# Fitting a helical minibinder to an L7Ae-family protein

A surface that mixes aromatic rings, charged side chains and the edge of a strand poses a problem of chemical matching. Rings can be covered by nonpolar neighbours, while charges and backbone groups need polar partners to replace any water they lose. The target here, a ribosomal L7Ae/L30e/S12e/Gadd45 family protein from Eubacteriales, presented such a surface to a 91-residue minibinder.

Target sequence: MLSICQKAGKIVSGEFAVEKALQDGSALYVIIANNASENTKKKFENKSFYYKIEYIIYGEKEVLSNSIGKYNRTVFAILDEGFYKKIREYIENDIKQG

Starting binder: SEDDLSPAQRKRAEALKKELRAGAAKIKSVEAKRELMEKLIGIISAKDPELGRDVVAHLKTIARNYRGASPEKLVDVQLDFVINVLAPALQ

Predicted complex (target, then binder):
Amino acid sequence: MLSICQKAGKIVSGEFAVEKALQDGSALYVIIANNASENTKKKFENKSFYYKIEYIIYGEKEVLSNSIGKYNRTVFAILDEGFYKKIREYIENDIKQG
Amino acid sequence: SEDDLSPAQRKRAEALKKELRAGAAKIKSVEAKRELMEKLIGIISAKDPELGRDVVAHLKTIARNYRGASPEKLVDVQLDFVINVLAPALQ
Repeated sequence: MLSICQKAGKIVSGEFAVEKALQDGSALYVIIANNASENTKKKFENKSFYYKIEYIIYGEKEVLSNSIGKYNRTVFAILDEGFYKKIREYIENDIKQG
Repeated sequence: SEDDLSPAQRKRAEALKKELRAGAAKIKSVEAKRELMEKLIGIISAKDPELGRDVVAHLKTIARNYRGASPEKLVDVQLDFVINVLAPALQ
């Protein structure tokens, strides 16, 4: 699902790009990898709160980065309503089953 | 938002965060940290009731994301978040 979101140009990754997407209002959902640093988690938890954007701590950076053809990315923003709803549902169901 | 603060307000907010974190670090008990957190939420809510409600909702999101963490870890993350909201809000 994330690879399709990337091909559609509807996901950004990395701290700079995600912060910019929050600031300009394009971010609809933020995913922070479980193995992001504590400073990264704190920063994006706080920024998601201030910009009123839903976020979750989920997945591992290696898996998430690889799914979009990137390396060592710890934070991701979804820019499209349809992808946001599908990805959120997938993650919530995965957490329930785990 | 911290982005709305003047440079002077931001400096005072950072100084207050540092003071509150130092005070929190002296507290050993999870229960005492929760009591402090509730007092800080009260201050936020008195100044800005909508912000207070948003903070409470966000604390639940933090608890969900830190599912399985120790009570000590969870309260530390939550308290740091409340401090980060309170300090700018008082400027």

All structures and binding changes described here were computed, not measured. Each mutant was made from the best design so far, called the parent, and was compared with it.

At the start, helices 3 and 4 of the binder met around the target's helical residue F49. Helix 3 continued along the target's strand at Y55, I56 and I57, while helix 4 faced the target's charged E38 and K42.

## Helix 4 and the surface around F49

The first mutant combined V to A at position 55, in helix 3, with V to I at position 77, in helix 4. V55 had rested against the target's F49, and V77 had grazed its E45. This mutant was predicted to bind far less tightly than the parent. A55 hardly reached F49, and I77 had no lasting contact. Poorer cover for the ring was a plausible cause, although the two changes were not separated.

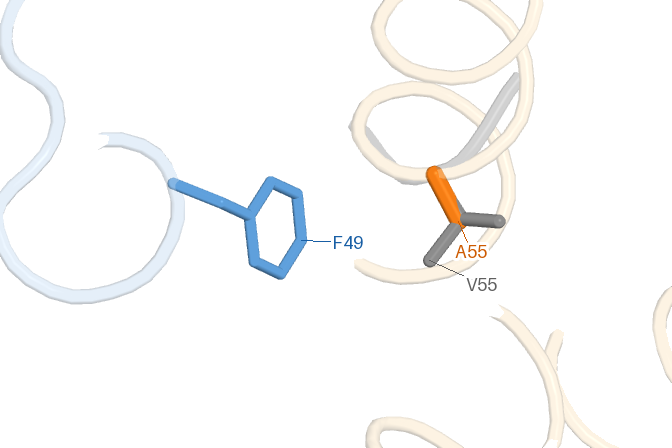
V to A at position 55 beside target F49, with the old side chain in gray, the new one in orange and target residues in blue. The close-ups each come from a single predicted structure, whose polar contacts are dashed; the text goes by what most predictions agree on, which may be fewer bonds.

Next came K to N at position 73, where the helix 4 lysine formed a salt bridge with the target's E38. Predicted binding was diminished. The shorter, neutral asparagine lost touch with the target, which suggested that the charge pair had been useful. A new salt bridge from binder D3 to target K47 evidently did not compensate.

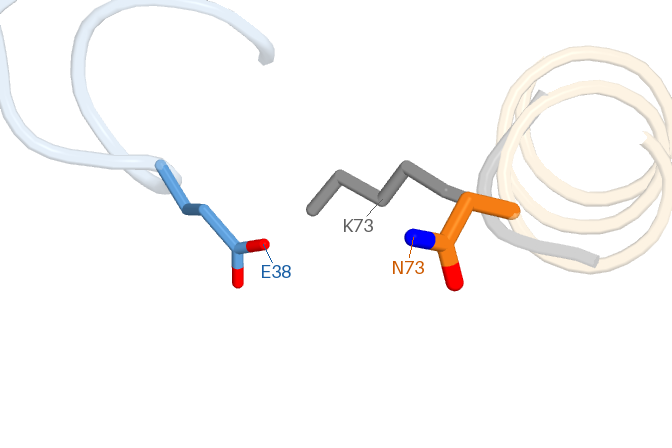
K to N at position 73, shown with target E38.

The change of N to K at position 84 replaced a helix 4 residue that brushed the target's K42 and N46. On its own, it appeared to disfavor binding in the model. The lysine made the same glancing contacts, so these explained little, though a positive charge near K42 may have been unwelcome.

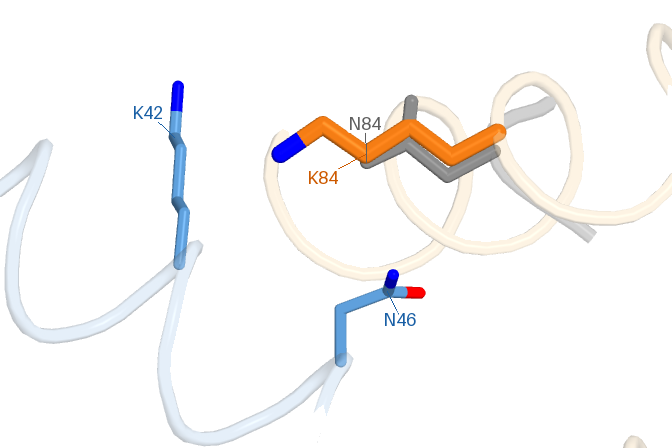
N to K at position 84, shown with target K42 and N46.

Farther along helix 4, P to V at position 88 replaced a proline with no persistent target contact. With valine present, the binder's hold was expected to tighten. V88 lay against the target's Y50, binder D3 paired with target K47, and binder D80 settled against target K42. Valine probably helped by covering the ring, and perhaps by restoring the backbone NH that proline denies a helix. This mutant became the parent.

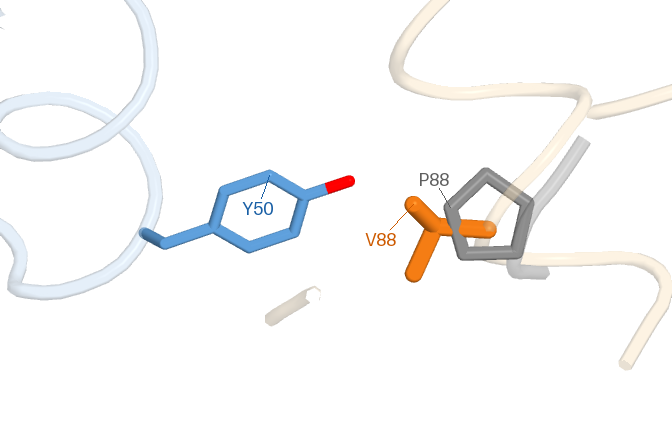
P to V at position 88, shown with target Y50.

Another helix 4 change was V to D at position 85, where valine leaned on the target's F49. The computed result was a mutant that might well bind far less tightly than the parent. Aspartate still lay against F49, and binder D4 gained a hydrogen bond to target Y50. The likely cost was pressing a carboxylate against a nonpolar ring that could not replace its water.

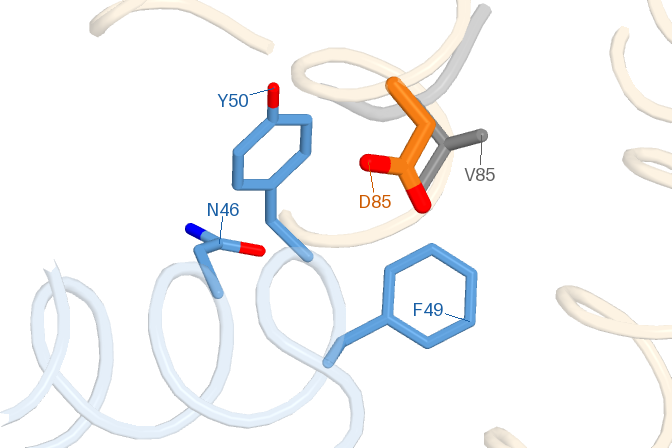
V to D at position 85, shown with target N46, F49 and Y50.

## The target's strand and nearby charges

In helix 3, R to G at position 64 removed an arginine that had no regular partner on the target. Modelled binding was essentially unaffected. Glycine made no contact either, so this side chain seemed dispensable at the interface. The parent, with R64, was retained.

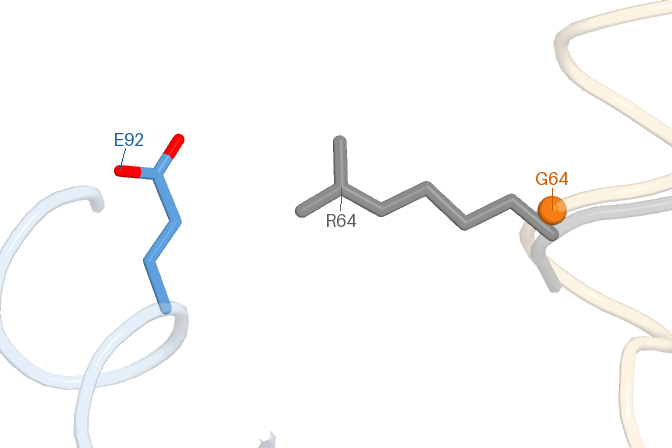
R to G at position 64, shown with target E92.

In helix 4, D to I at position 80 replaced an aspartate that both lay against the target's K42 and formed a salt bridge with it. By itself, this change appeared to disfavor predicted binding. Isoleucine still touched the lysine but could not pair with its charge, a likely reason for the decline. Binder N84 also slipped off target N46, while binder Y66 gained packing against target E45.

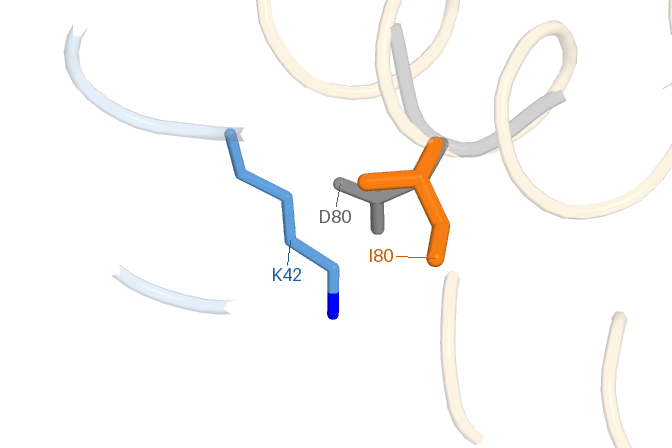
D to I at position 80, shown with target K42.

The following mutant paired N to L at position 65 with R to L at position 67. N65, at the end of helix 3, lay against the target's I56 and I57 and hydrogen-bonded to the I57 backbone. R67, in the loop beyond, skimmed the target's I95.

With both leucines present, the hold was predicted to loosen. L65 touched target Y55 and I56 but could not make the backbone bond, and L67 had no stable contact. Binder T61 left Y55, while binder H58 gained a hydrogen bond to it. The lost backbone bond was a reasonable suspect, though neither change was isolated.

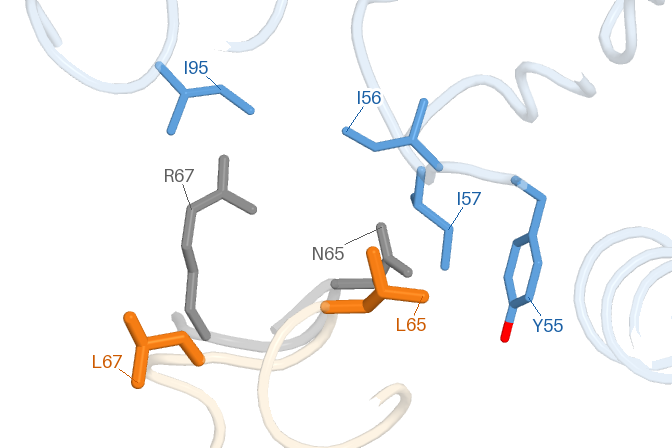
N to L at position 65 and R to L at position 67, shown with target Y55, I56, I57 and I95.

A single change, N to S at position 65, replaced the same strand-contacting asparagine with a smaller polar residue. The prediction was for much weaker binding than the parent's. Serine touched target I57 but lost I56 and the backbone bond, even as binder R64 found a salt bridge with target E92. Polarity alone seemed insufficient without the reach and geometry of the amide.

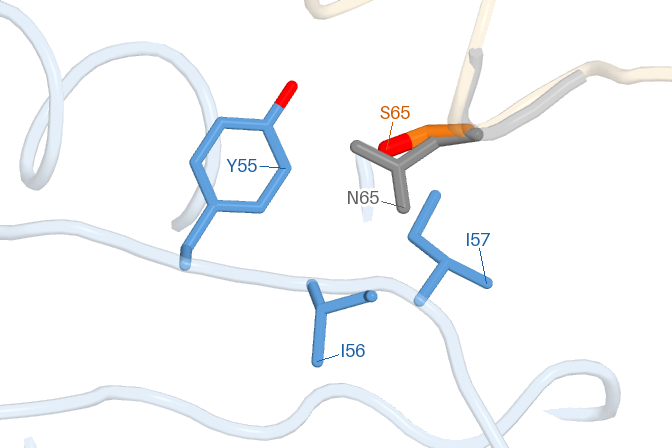
N to S at position 65, shown with target Y55, I56 and I57.

## The aromatic patch at F49 and Y55

I to F at position 62, in helix 3, was examined together with F to L at position 81, in helix 4. I62 had only brushed the target's Y55, whereas F81 sat against its F49. Predicted binding was greatly diminished. The model could not place this mutant on the target with confidence, so its contacts could not be read. Crowding at 62 or loss of the ring at 81 might have been responsible.

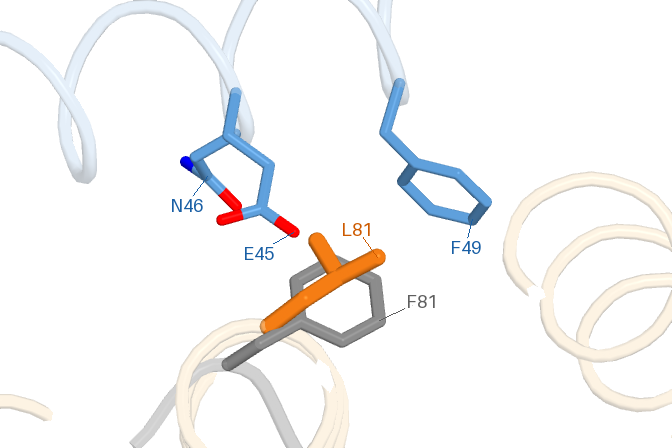
F to L at position 81, shown with target E45, N46 and F49.

Another pair joined A to E at position 32 with H to N at position 58. A32, in helix 2, had no sustained target contact, while H58, in helix 3, lay against the target's F49 and Y55. Together, the changes appeared to favor binding in the model. N58 kept those contacts and added a hydrogen bond to Y55, and E32 stayed clear of the target. The new bond may have helped, but neither change could be credited alone. Both were carried into the new parent.

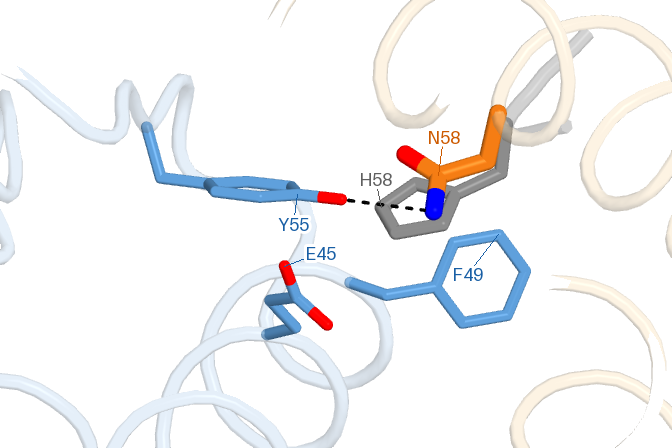
H to N at position 58, shown with target E45, F49 and Y55.

Then came N to F at position 58, replacing the asparagine that touched both target rings and hydrogen-bonded to Y55. With phenylalanine in place, the hold was expected to tighten. F58 lay against F49 and Y55 without the hydrogen bond. Binder N65 now also touched Y55, and binder R67 lost its packing on target I95. A broad nonpolar face apparently suited this patch better than a small amide did. This mutant became the parent.

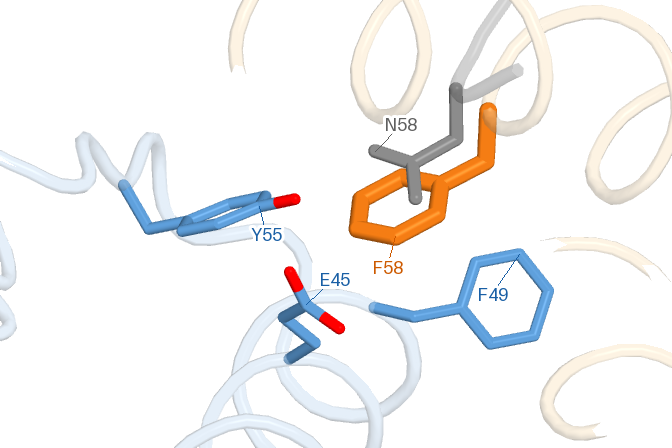
N to F at position 58, shown with target E45, F49 and Y55.

One helical turn away, T to N at position 61 replaced a threonine resting on the target's Y55. By the computation, this mutant might well bind as tightly as the parent. Asparagine only grazed the ring, suggesting that close contact from this position mattered little. T61 was kept.

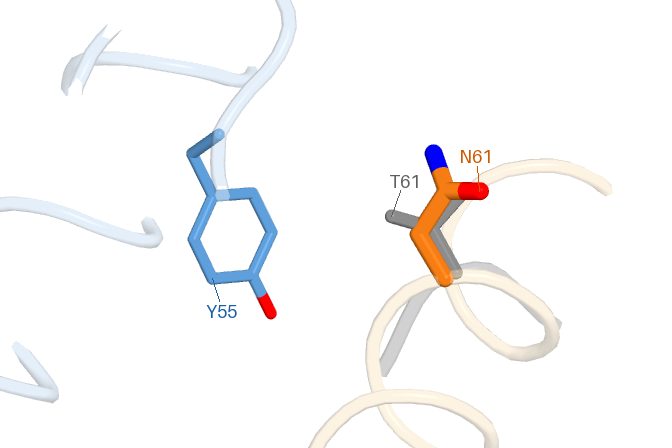
T to N at position 61, shown with target Y55.

## Helix 3, its loop and the polar rim

The next change was N to D at position 65. The asparagine now touched the target's Y55, I56 and I57 and still bonded to the I57 backbone. Computed binding fell sharply, and no reliable bound arrangement emerged. Aspartate has nearly the same shape, but it is charged and its side chain cannot donate a hydrogen bond. Like the leucine and serine mutants, it pointed to a need for the amide.

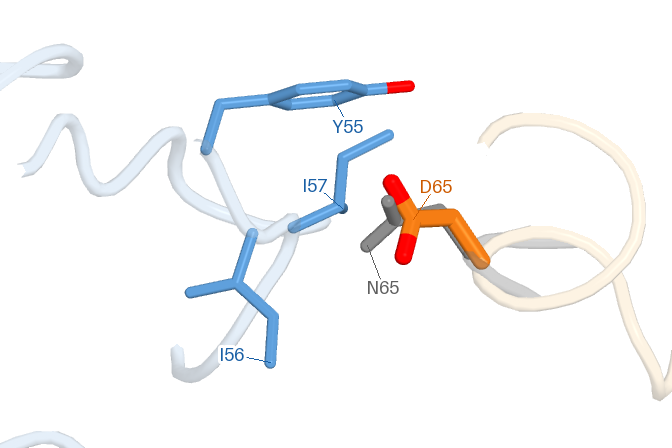
N to D at position 65, with the mutant overlaid on the parent's pose beside target Y55, I56 and I57.

Earlier in helix 3, V to F at position 55 enlarged a side chain that had lain against the target's F49. On its own, the change appeared to disfavor binding strongly in the model. F55 still touched F49, and binder F81 gained contact with target N46, so the contacts gave no clear explanation. Considered with the alanine-containing mutant, the result suggested a space suited to valine's size.

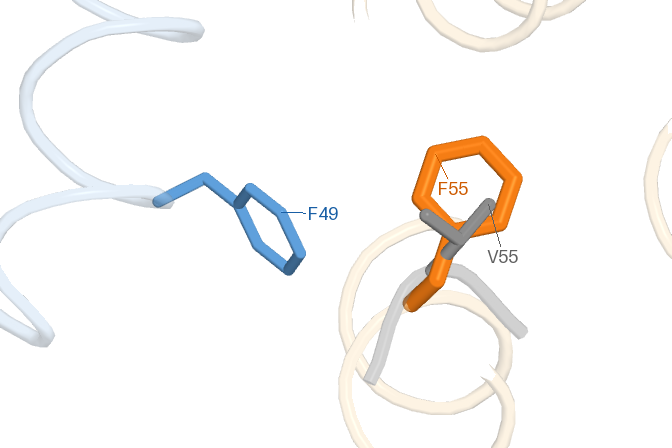
V to F at position 55, shown with target F49.

On helix 4, N to Y at position 84 replaced an asparagine that by now sat against the target's N46. With tyrosine present, the hold was predicted to loosen greatly. Y84 also lay against N46, leaving the cause uncertain. Since lysine had fared poorly here too, this polar spot may have preferred a compact side chain.

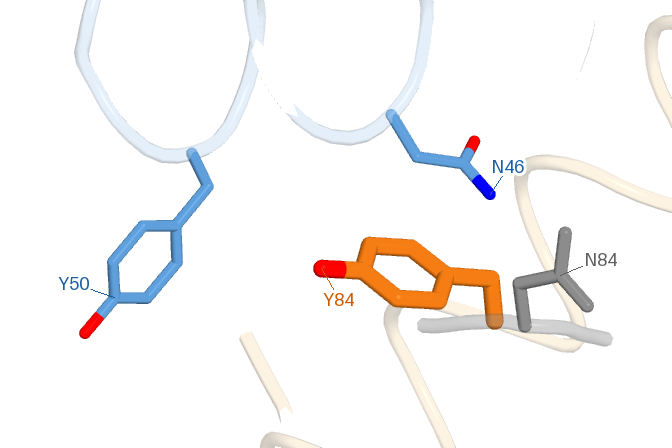
N to Y at position 84, shown with target N46 and Y50.

In the loop after helix 3, Y to R at position 66 replaced a tyrosine that hydrogen-bonded to the target's E45 and lay against E45 and I57. The prediction was that this mutant might well bind more tightly than the parent. R66 formed salt bridges with target E38 and E45 and lay along K41 and I57. Binder N84 gained a hydrogen bond to target N46, while binder D80 lost its packing and salt bridge with target K42. A long, positive side chain probably suited the neighbouring glutamates better. The change was kept.

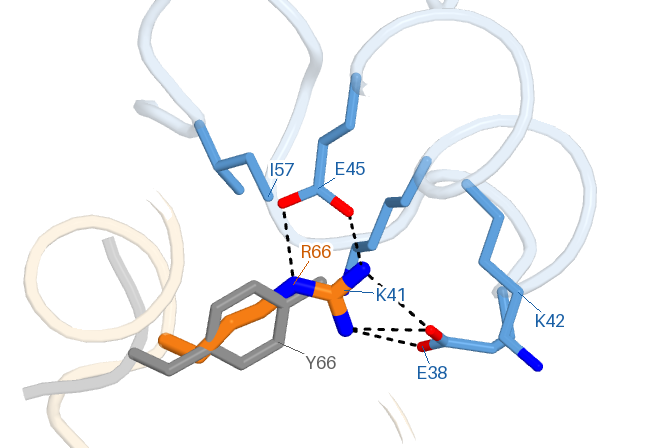
Y to R at position 66, shown with target E38, K41, K42, E45 and I57.

## What the site asked of a binder

That last mutant was the best design overall, with a confidently modelled interface and far better predicted binding than the start. It carried E32, F58, R66 and V88.

Final binder: SEDDLSPAQRKRAEALKKELRAGAAKIKSVEEKRELMEKLIGIISAKDPELGRDVVAFLKTIARNRRGASPEKLVDVQLDFVINVLAVALQ

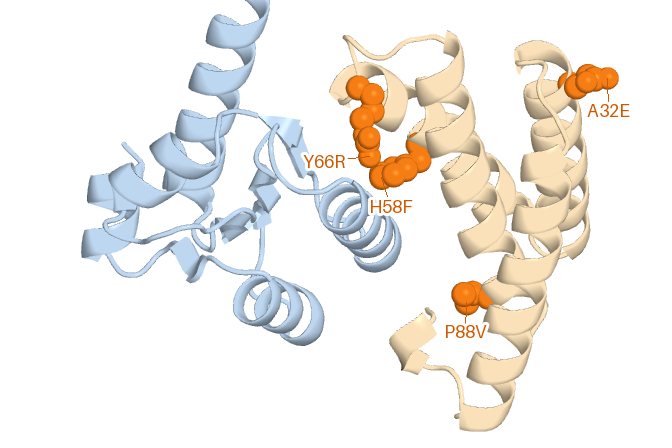
The whole final complex, with the target in pale blue, the binder in pale orange and side chains that differ from the start as orange spheres.

The predictions favored nonpolar cover for the target's F49, supplied by binder L51, F58, F81 and V85, with F58 also reaching target Y55. They favored an asparagine at binder position 65 to bond with the target's I57 backbone. Positive side chains at binder positions 66 and 73 suited the target's acidic patch at E38 and E45, and a compact amide at 84 suited its N46.

Valine was preferred at binder positions 55 and 88, although neither was among the final model's main contacts. Aspartate beat isoleucine at 80, but its salt bridge was later lost in a better design. Positions 61 and 64 tolerated the changes tried, and E32 was never assessed alone.

The changes to avoid, according to the predictions, were a negative charge at binder position 85, extra bulk at 55 or 84, loss of the positive charge at 73, and loss of the amide that met the target's strand from position 65.